Researcher: The target is subunit IIA of a PTS sorbitol transporter from Actinomycetes. Its site combines hydrophobic strand residues with helices and loops, and the binder is a nanobody.

Target: MAVYYESTILRAGEEAPDMLDGGVVILYADPIPDALESVSVVHSPAGAPEREVRVGDVFRLGEEEVELIAVGDRAHENLKTLGHIVVYVNPEEGTQLLPGAVHGRGTVSLPSAGAKLSLSGQP

Starting binder: QLQLVESGGGLVQAGGSLRLSCTASGSYGAIGWFRQGPGKEREFVAYILSPISKAYYADSVKGRFTISRDNAKNTLYLQMNSLKSEDTAVYYCAAGSGGDKDRMEVWGKGTRVTVSS

In silico complex, binder last:
Amino acid sequence: MAVYYESTILRAGEEAPDMLDGGVVILYADPIPDALESVSVVHSPAGAPEREVRVGDVFRLGEEEVELIAVGDRAHENLKTLGHIVVYVNPEEGTQLLPGAVHGRGTVSLPSAGAKLSLSGQP
Amino acid sequence: QLQLVESGGGLVQAGGSLRLSCTASGSYGAIGWFRQGPGKEREFVAYILSPISKAYYADSVKGRFTISRDNAKNTLYLQMNSLKSEDTAVYYCAAGSGGDKDRMEVWGKGTRVTVSS
Repeated sequence: MAVYYESTILRAGEEAPDMLDGGVVILYADPIPDALESVSVVHSPAGAPEREVRVGDVFRLGEEEVELIAVGDRAHENLKTLGHIVVYVNPEEGTQLLPGAVHGRGTVSLPSAGAKLSLSGQP
Repeated sequence: QLQLVESGGGLVQAGGSLRLSCTASGSYGAIGWFRQGPGKEREFVAYILSPISKAYYADSVKGRFTISRDNAKNTLYLQMNSLKSEDTAVYYCAAGSGGDKDRMEVWGKGTRVTVSS
């Protein structure tokens, strides 16, 4: 397991906890569109992902981990260019995988500003 | 894969009302309406973000258009009131994994709305 993407959380929108209660985490780096501020976790990446996002990778948000079970075909490009990825945590069976999303199994909670997020997996 | 089918377009007099429908064949993170008028670029109209059902509107339609959905039928509606000639366009239903209106990933074929005086 090697970390290939790391970022620092700057802030979370006031409705991000409600999104997370519904199993959705929206990540976006600045500049984030104004309309998305209230629903997103805004972060500052240390750099571009060193490799593509893959099934079996681990998304870490603060101290919580989500293992990716499906990866949409636009997820990597959105993460690379915008710091943007939509993480569906423990989605119901039959939930359709959309291009910009990843599905995962695990736990999430909103960490404080200054906490880290990362993606890791086999080299 | 996710498919979107619009309906409800037609000819309506200025000041009138019309309701558009969009039936989705699967799940999405956000779904909404865009339109393209004659000789213009496609523009955002309104969308709903799941799971919190937060609605967003373009300034040009606020107060006149209402977006809503019937989750049992997996159908999105756009109620258009106080229609103006500038609302004449092909209206497209679009959906994406997240709430970024510039990142819609699936598009319907559109339904035409013509507003006459």

Modeller: All structures and binding changes here are computed, not measured, and reflect how a structure prediction model rates each variant's interface. Numbering is sequential along each chain, not by an antibody scheme. Each step is compared with the parent, the best design so far.

Researcher: What does p.Ser50Val/p.Gly98Thr do to the binder?

Modeller: Predicted binding is greatly improved, and both swaps carry forward. The old residues only graze the target. In a shifted pose, Val50 rests against target Leu98, and Thr98 against target Leu82 and His84. Added packing probably helps, though neither swap can be credited alone.

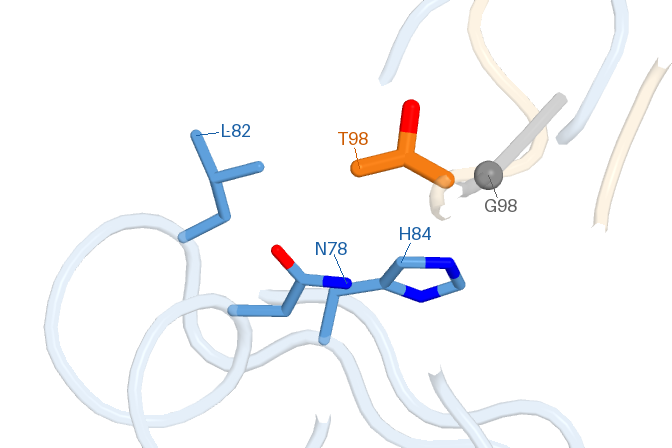
The p.Gly98Thr swap near target Asn78, Leu82 and His84 (blue), with the old residue (gray) overlaid on the pose of the new (orange). Dashes in these pictures mark polar contacts in a single prediction; a bond that most other predictions lack is treated as absent in the text.

Researcher: And p.Tyr28His?

Modeller: Predicted binding is essentially unchanged, so the parent stays. Either ring only brushes target Leu98 and Pro99.

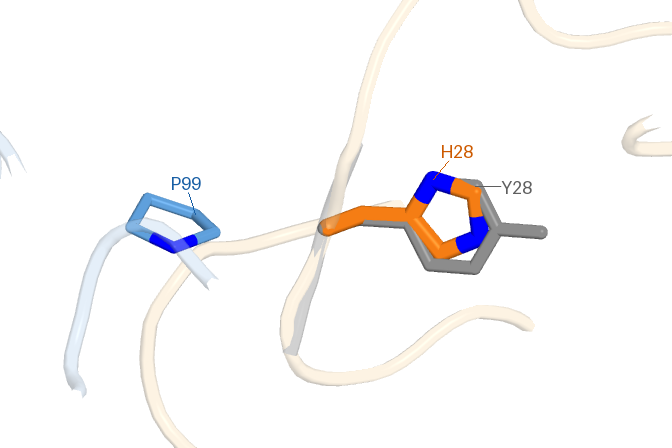
The p.Tyr28His swap beside target Pro99.

Researcher: What about p.Thr98Tyr/p.Gly99Tyr?

Modeller: Predicted binding is sharply reduced. The parent's Thr98 sits against target Leu82 and His84, whereas this variant has no reliable pose. Two neighbouring aromatic rings may be too bulky here.

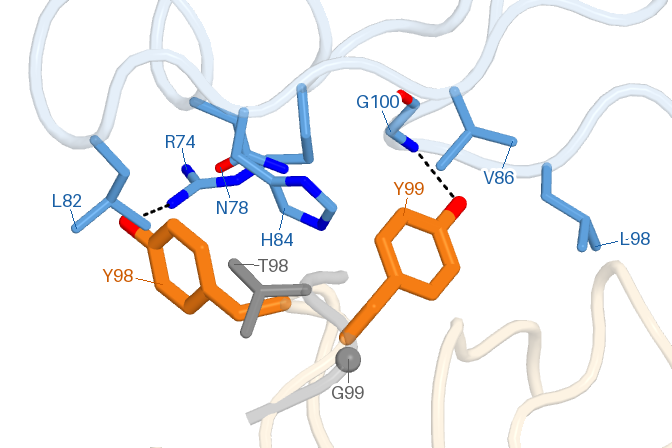
The p.Thr98Tyr/p.Gly99Tyr swaps near target Asn78, Leu82, His84 and Val86.

Researcher: How does p.Lys54Asn/p.Glu105Val fare?

Modeller: It greatly reduces predicted binding, and the binder cannot be placed with confidence. The swaps remove two salt bridges, from Lys54 to target Glu15 and from Glu105 to target Arg74, which may help orient the nanobody.

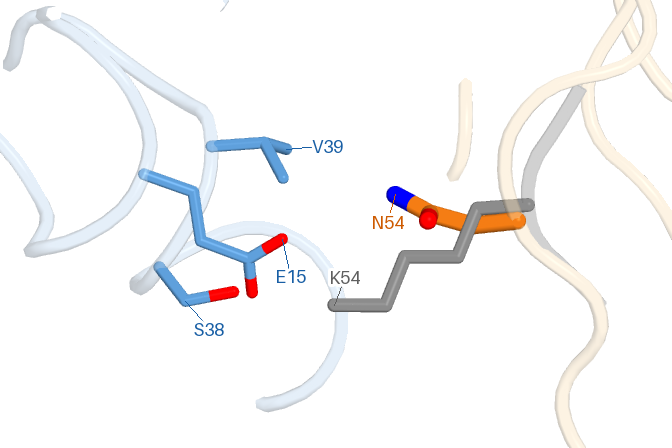
The p.Lys54Asn swap overlaid on the parent's pose, near target Glu15, Ser38 and Val39.

Researcher: What happens with p.Ser97Gln?

Modeller: Predicted binding is much reduced. Both residues lie against target Arg74 and Pro99, but serine hydrogen-bonds to target Asn78 through its side chain, and glutamine only through its backbone. The short hydroxyl seems better placed.

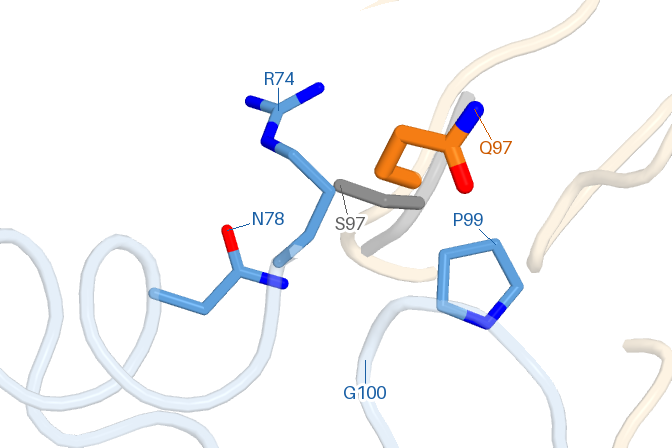
The p.Ser97Gln swap among target Arg74, Asn78, Pro99 and Gly100.

Researcher: And p.Asp100Val?

Modeller: This strongly reduces predicted binding. Valine keeps aspartate's contact with target Pro33 and adds target Tyr28, but binder Thr98 loses target His84. Extra hydrophobic contact apparently cannot make up for losing the carboxylate or disturbing the loop.

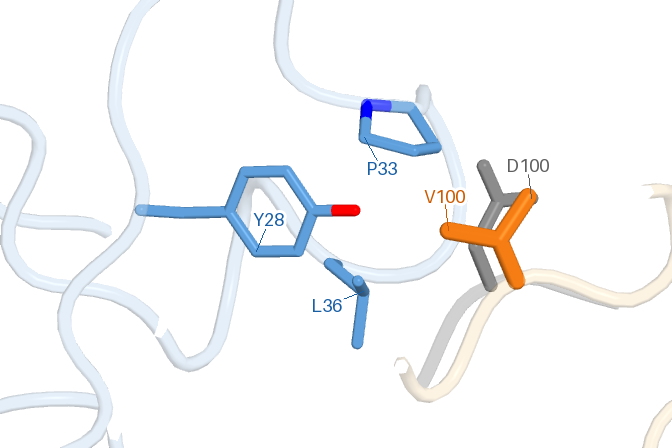
The p.Asp100Val swap near target Tyr28, Pro33 and Leu36.

Researcher: What does p.Tyr28Arg give?

Modeller: Greatly reduced predicted binding. Where tyrosine makes little contact, arginine hydrogen-bonds to the backbone of target Gly22 and engages target Tyr88. However, the pose shifts, parting binder Leu49, Val50 and Pro51 from target Leu36, Leu98 and Val86 respectively. Those losses probably outweigh the gains.

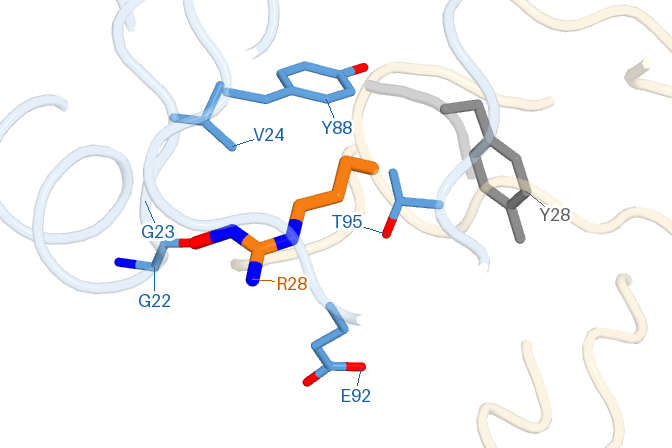
The p.Tyr28Arg swap near target Gly22 and Tyr88, with the parent overlaid on the new pose.

Researcher: How about p.Tyr28Ala/p.Thr98Ser?

Modeller: Predicted binding is heavily reduced. Alanine, like tyrosine, only skims the target, while Ser98 meets target Ile26 instead of Leu82 and His84. Contacts with target Leu36 and Pro33 also go. Threonine's methyl may matter, but this step does not isolate it.

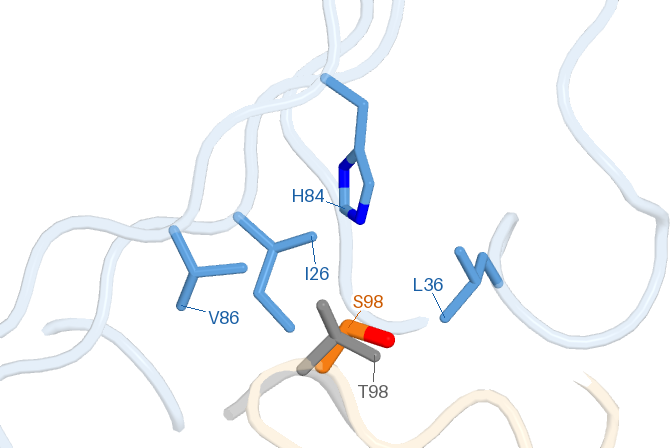
The p.Thr98Ser swap near target Ile26 and His84, with the parent overlaid on the new pose.

Researcher: And p.Asp100His?

Modeller: Predicted binding is greatly reduced, with no dependable pose. Together with the valine result, this suggests that a small, acidic residue suits the spot beside target Pro33.

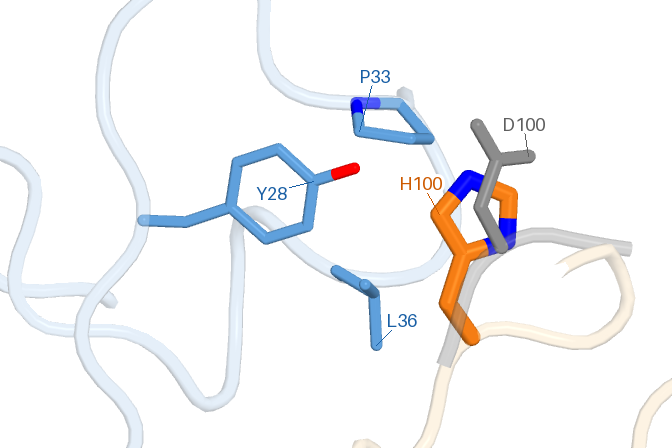
The p.Asp100His swap near target Tyr28, Pro33 and Leu36.

Researcher: What does p.Lys54Asn do alone?

Modeller: It reduces predicted binding. Shorter and uncharged, asparagine loses the salt bridge to target Glu15 and finds no lasting partner. The drop is milder than with the earlier pair, suggesting that replacing binder Glu105 also costs something.

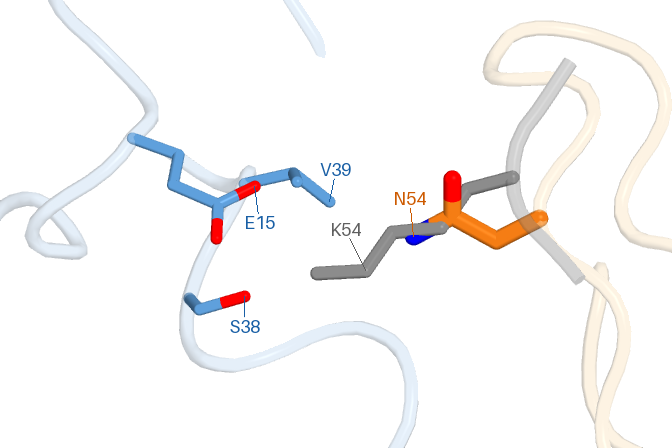
The p.Lys54Asn swap near target Glu15, Ser38 and Val39.

Researcher: What about p.Ala30Ser?

Modeller: Predicted binding is much improved, making this the parent. Neither residue makes sustained contact with the target. Elsewhere, binder Ser27 meets target Gln96, and binder Thr98 gains a backbone hydrogen bond to target Tyr28 while losing target His84. The effect may be indirect, through loop shape; the contacts do not settle it.

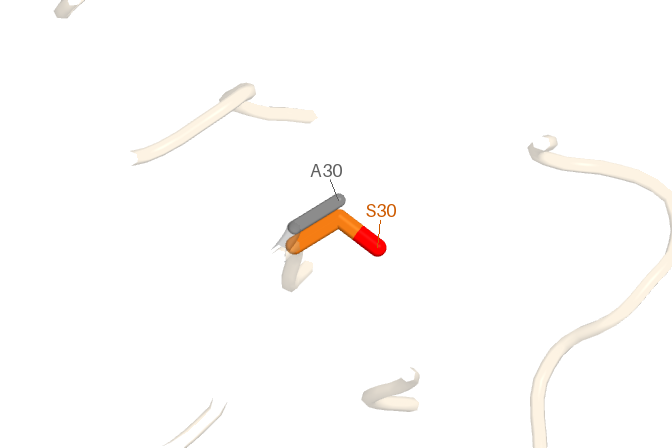
The p.Ala30Ser swap, with no target residue near enough to draw.

Researcher: How does p.Thr98Met compare?

Modeller: Predicted binding is sharply reduced. Methionine keeps target Leu82 and adds Asn78 and His84, but threonine's backbone hydrogen bond to target Tyr28 disappears, as does one from binder Ser97 to target Asn78. The longer side chain may displace the loop.

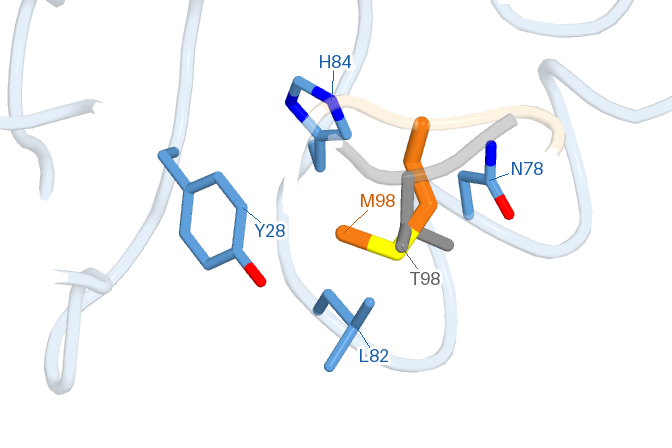
The p.Thr98Met swap among target Tyr28, Asn78, Leu82 and His84.

Researcher: And p.Pro51Val?

Modeller: That leaves predicted binding about the same, and proline stays. Valine trades target Val86 and Leu98 for Ile26, apparently an even exchange of hydrophobic contacts.

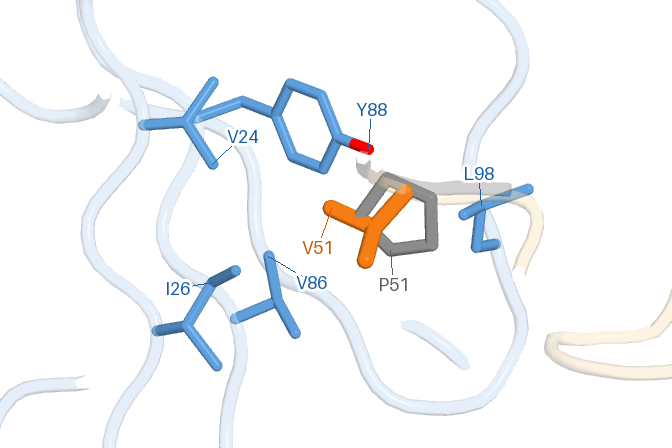
The p.Pro51Val swap near target Ile26, Val86 and Leu98.

Researcher: What comes of p.Tyr28Gln/p.Ser97Gln?

Modeller: Predicted binding is greatly reduced, and the binder sits differently. Gln28 loses tyrosine's faint contacts, while residue 97 leaves target Arg74, Asn78 and Pro99 for Val86. This fits the result for p.Ser97Gln alone, though both swaps may contribute.

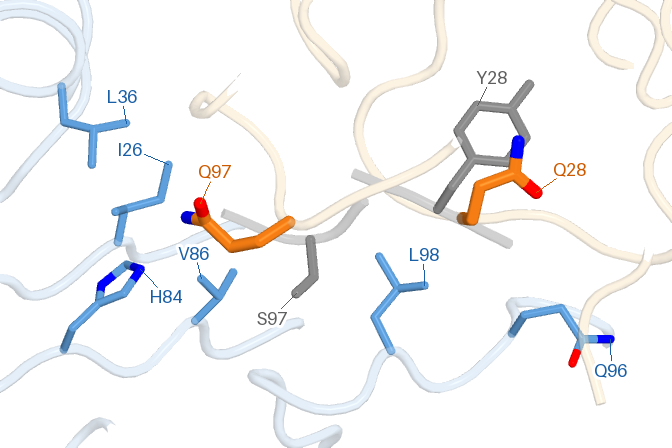
The p.Tyr28Gln/p.Ser97Gln swaps near target Val86, Gln96 and Leu98, with the parent overlaid on the new pose.

Researcher: What about p.Thr98His?

Modeller: It strongly reduces predicted binding. Histidine retains target Leu82 and reaches Asn78 but, like methionine, loses the backbone hydrogen bond to target Tyr28. Compact threonine seems to fit better.

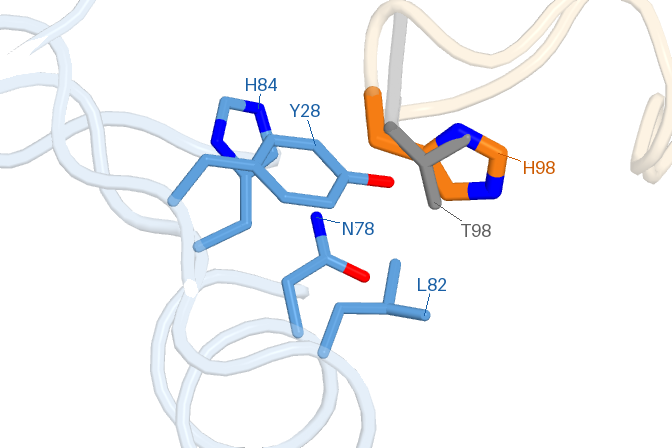
The p.Thr98His swap among target Tyr28, Asn78, Leu82 and His84.

Researcher: And p.Ser53Gly?

Modeller: Predicted binding is effectively unchanged, so the parent stands. Neither residue has a consistent target partner, although binder Ile52 loses touch with target Met19.

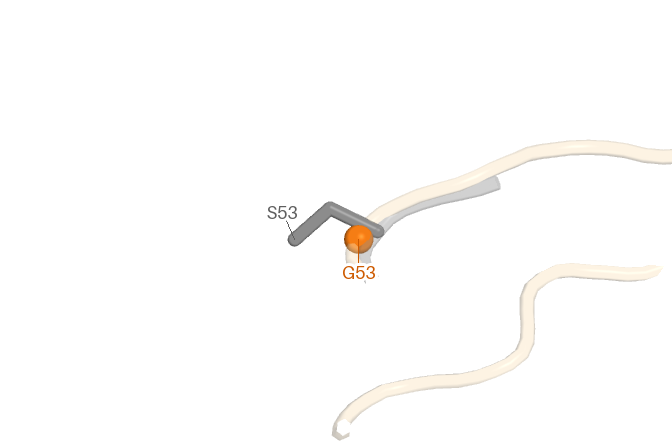
The p.Ser53Gly swap, with no target residue near enough to draw.

Researcher: How does p.Gly99Leu fare?

Modeller: Predicted binding is improved, and the swap is kept. Glycine only grazes target Leu36, whereas leucine nestles among target Ile26, Leu36, His84 and Val86, with a backbone hydrogen bond to His84. Binder Pro51 and Ile52 gain contacts too. Filling this largely hydrophobic patch seems to outweigh losing backbone hydrogen bonds from binder Ser97 and Thr98.

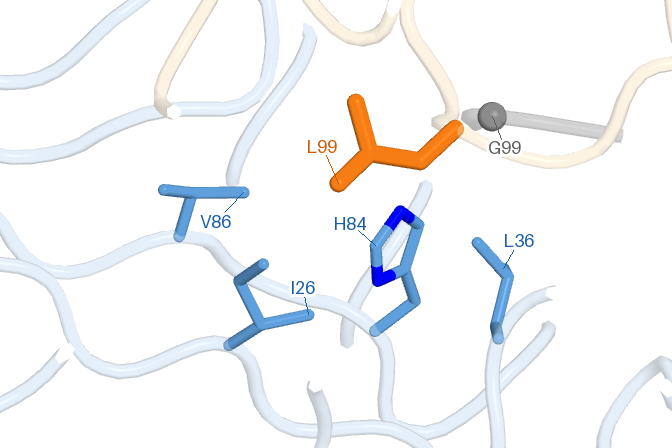
The p.Gly99Leu swap among target Ile26, Leu36, His84 and Val86.

Researcher: What does p.Tyr28Leu/p.Leu99Glu do?

Modeller: Predicted binding is much reduced. Binder residue 28 remains peripheral. Glu99 holds target Leu36 and His84 but loses Ile26 and Val86. Placing a charge in that patch is a likely cost, although the swaps are not separated.

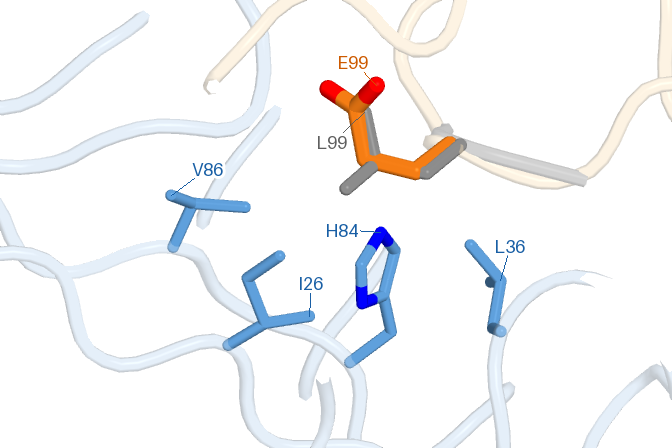
The p.Leu99Glu swap among target Ile26, Leu36, His84 and Val86.

Researcher: And p.Pro51Phe/p.Arg103Gly?

Modeller: The pair greatly reduces predicted binding. Phenylalanine keeps target Val86 and Leu98 and reaches Gly100 and Ala101, but binder Ile52 and Leu99 lose some hydrophobic contacts. Glycine gives up arginine's contact with target Leu82. Crowding, the missing arginine or both could be responsible.

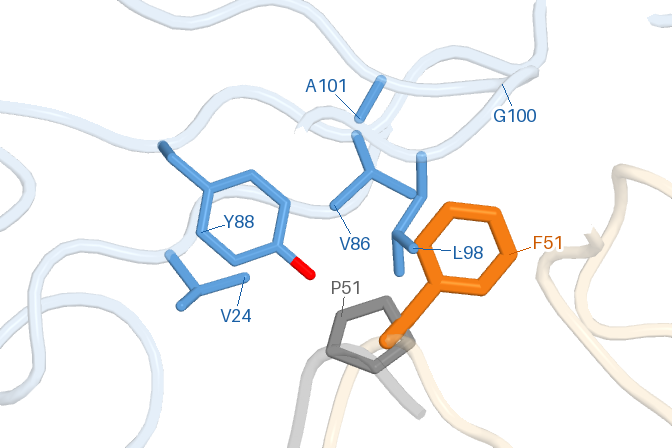
The p.Pro51Phe swap near target Val86, Tyr88, Leu98, Gly100 and Ala101.

Researcher: Which design is best overall?

Modeller: The one carrying p.Ala30Ser/p.Ser50Val/p.Gly98Thr/p.Gly99Leu. Its predicted binding is greatly improved over the start, and its interface is modelled with confidence.

Final binder: QLQLVESGGGLVQAGGSLRLSCTASGSYGSIGWFRQGPGKEREFVAYILVPISKAYYADSVKGRFTISRDNAKNTLYLQMNSLKSEDTAVYYCAAGSTLDKDRMEVWGKGTRVTVSS

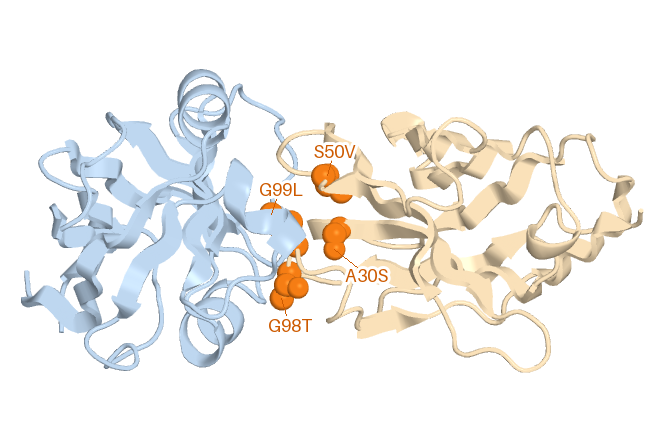
The final complex, with the target pale blue, the binder pale orange and side chains that differ from the start as orange spheres.

Researcher: What does this target want from a binder?

Modeller: The predictions favor a core of moderately sized hydrophobic side chains. Binder Leu49, Val50, Pro51, Ile52 and Leu99 cover the surface around target Ile26, Leu36, Val86 and Leu98.

Around that core, they favor binder Lys54 for its charge pairing with target Glu15, small Ser97 for its hydrogen bond to target Asn78, compact Thr98 beside target His84, and acidic Asp100 beside target Pro33. Binder Ser30 is preferred despite lacking direct contact. Binder Tyr56 and Arg103 also meet the target, but neither is varied alone.

They disfavor enlarging binder residues 97 or 98, replacing Asp100 with valine or histidine, removing the Lys54 charge, putting arginine at 28 and, less certainly, putting an acid at 99. A new contact is worth judging by what it costs the rest of the interface.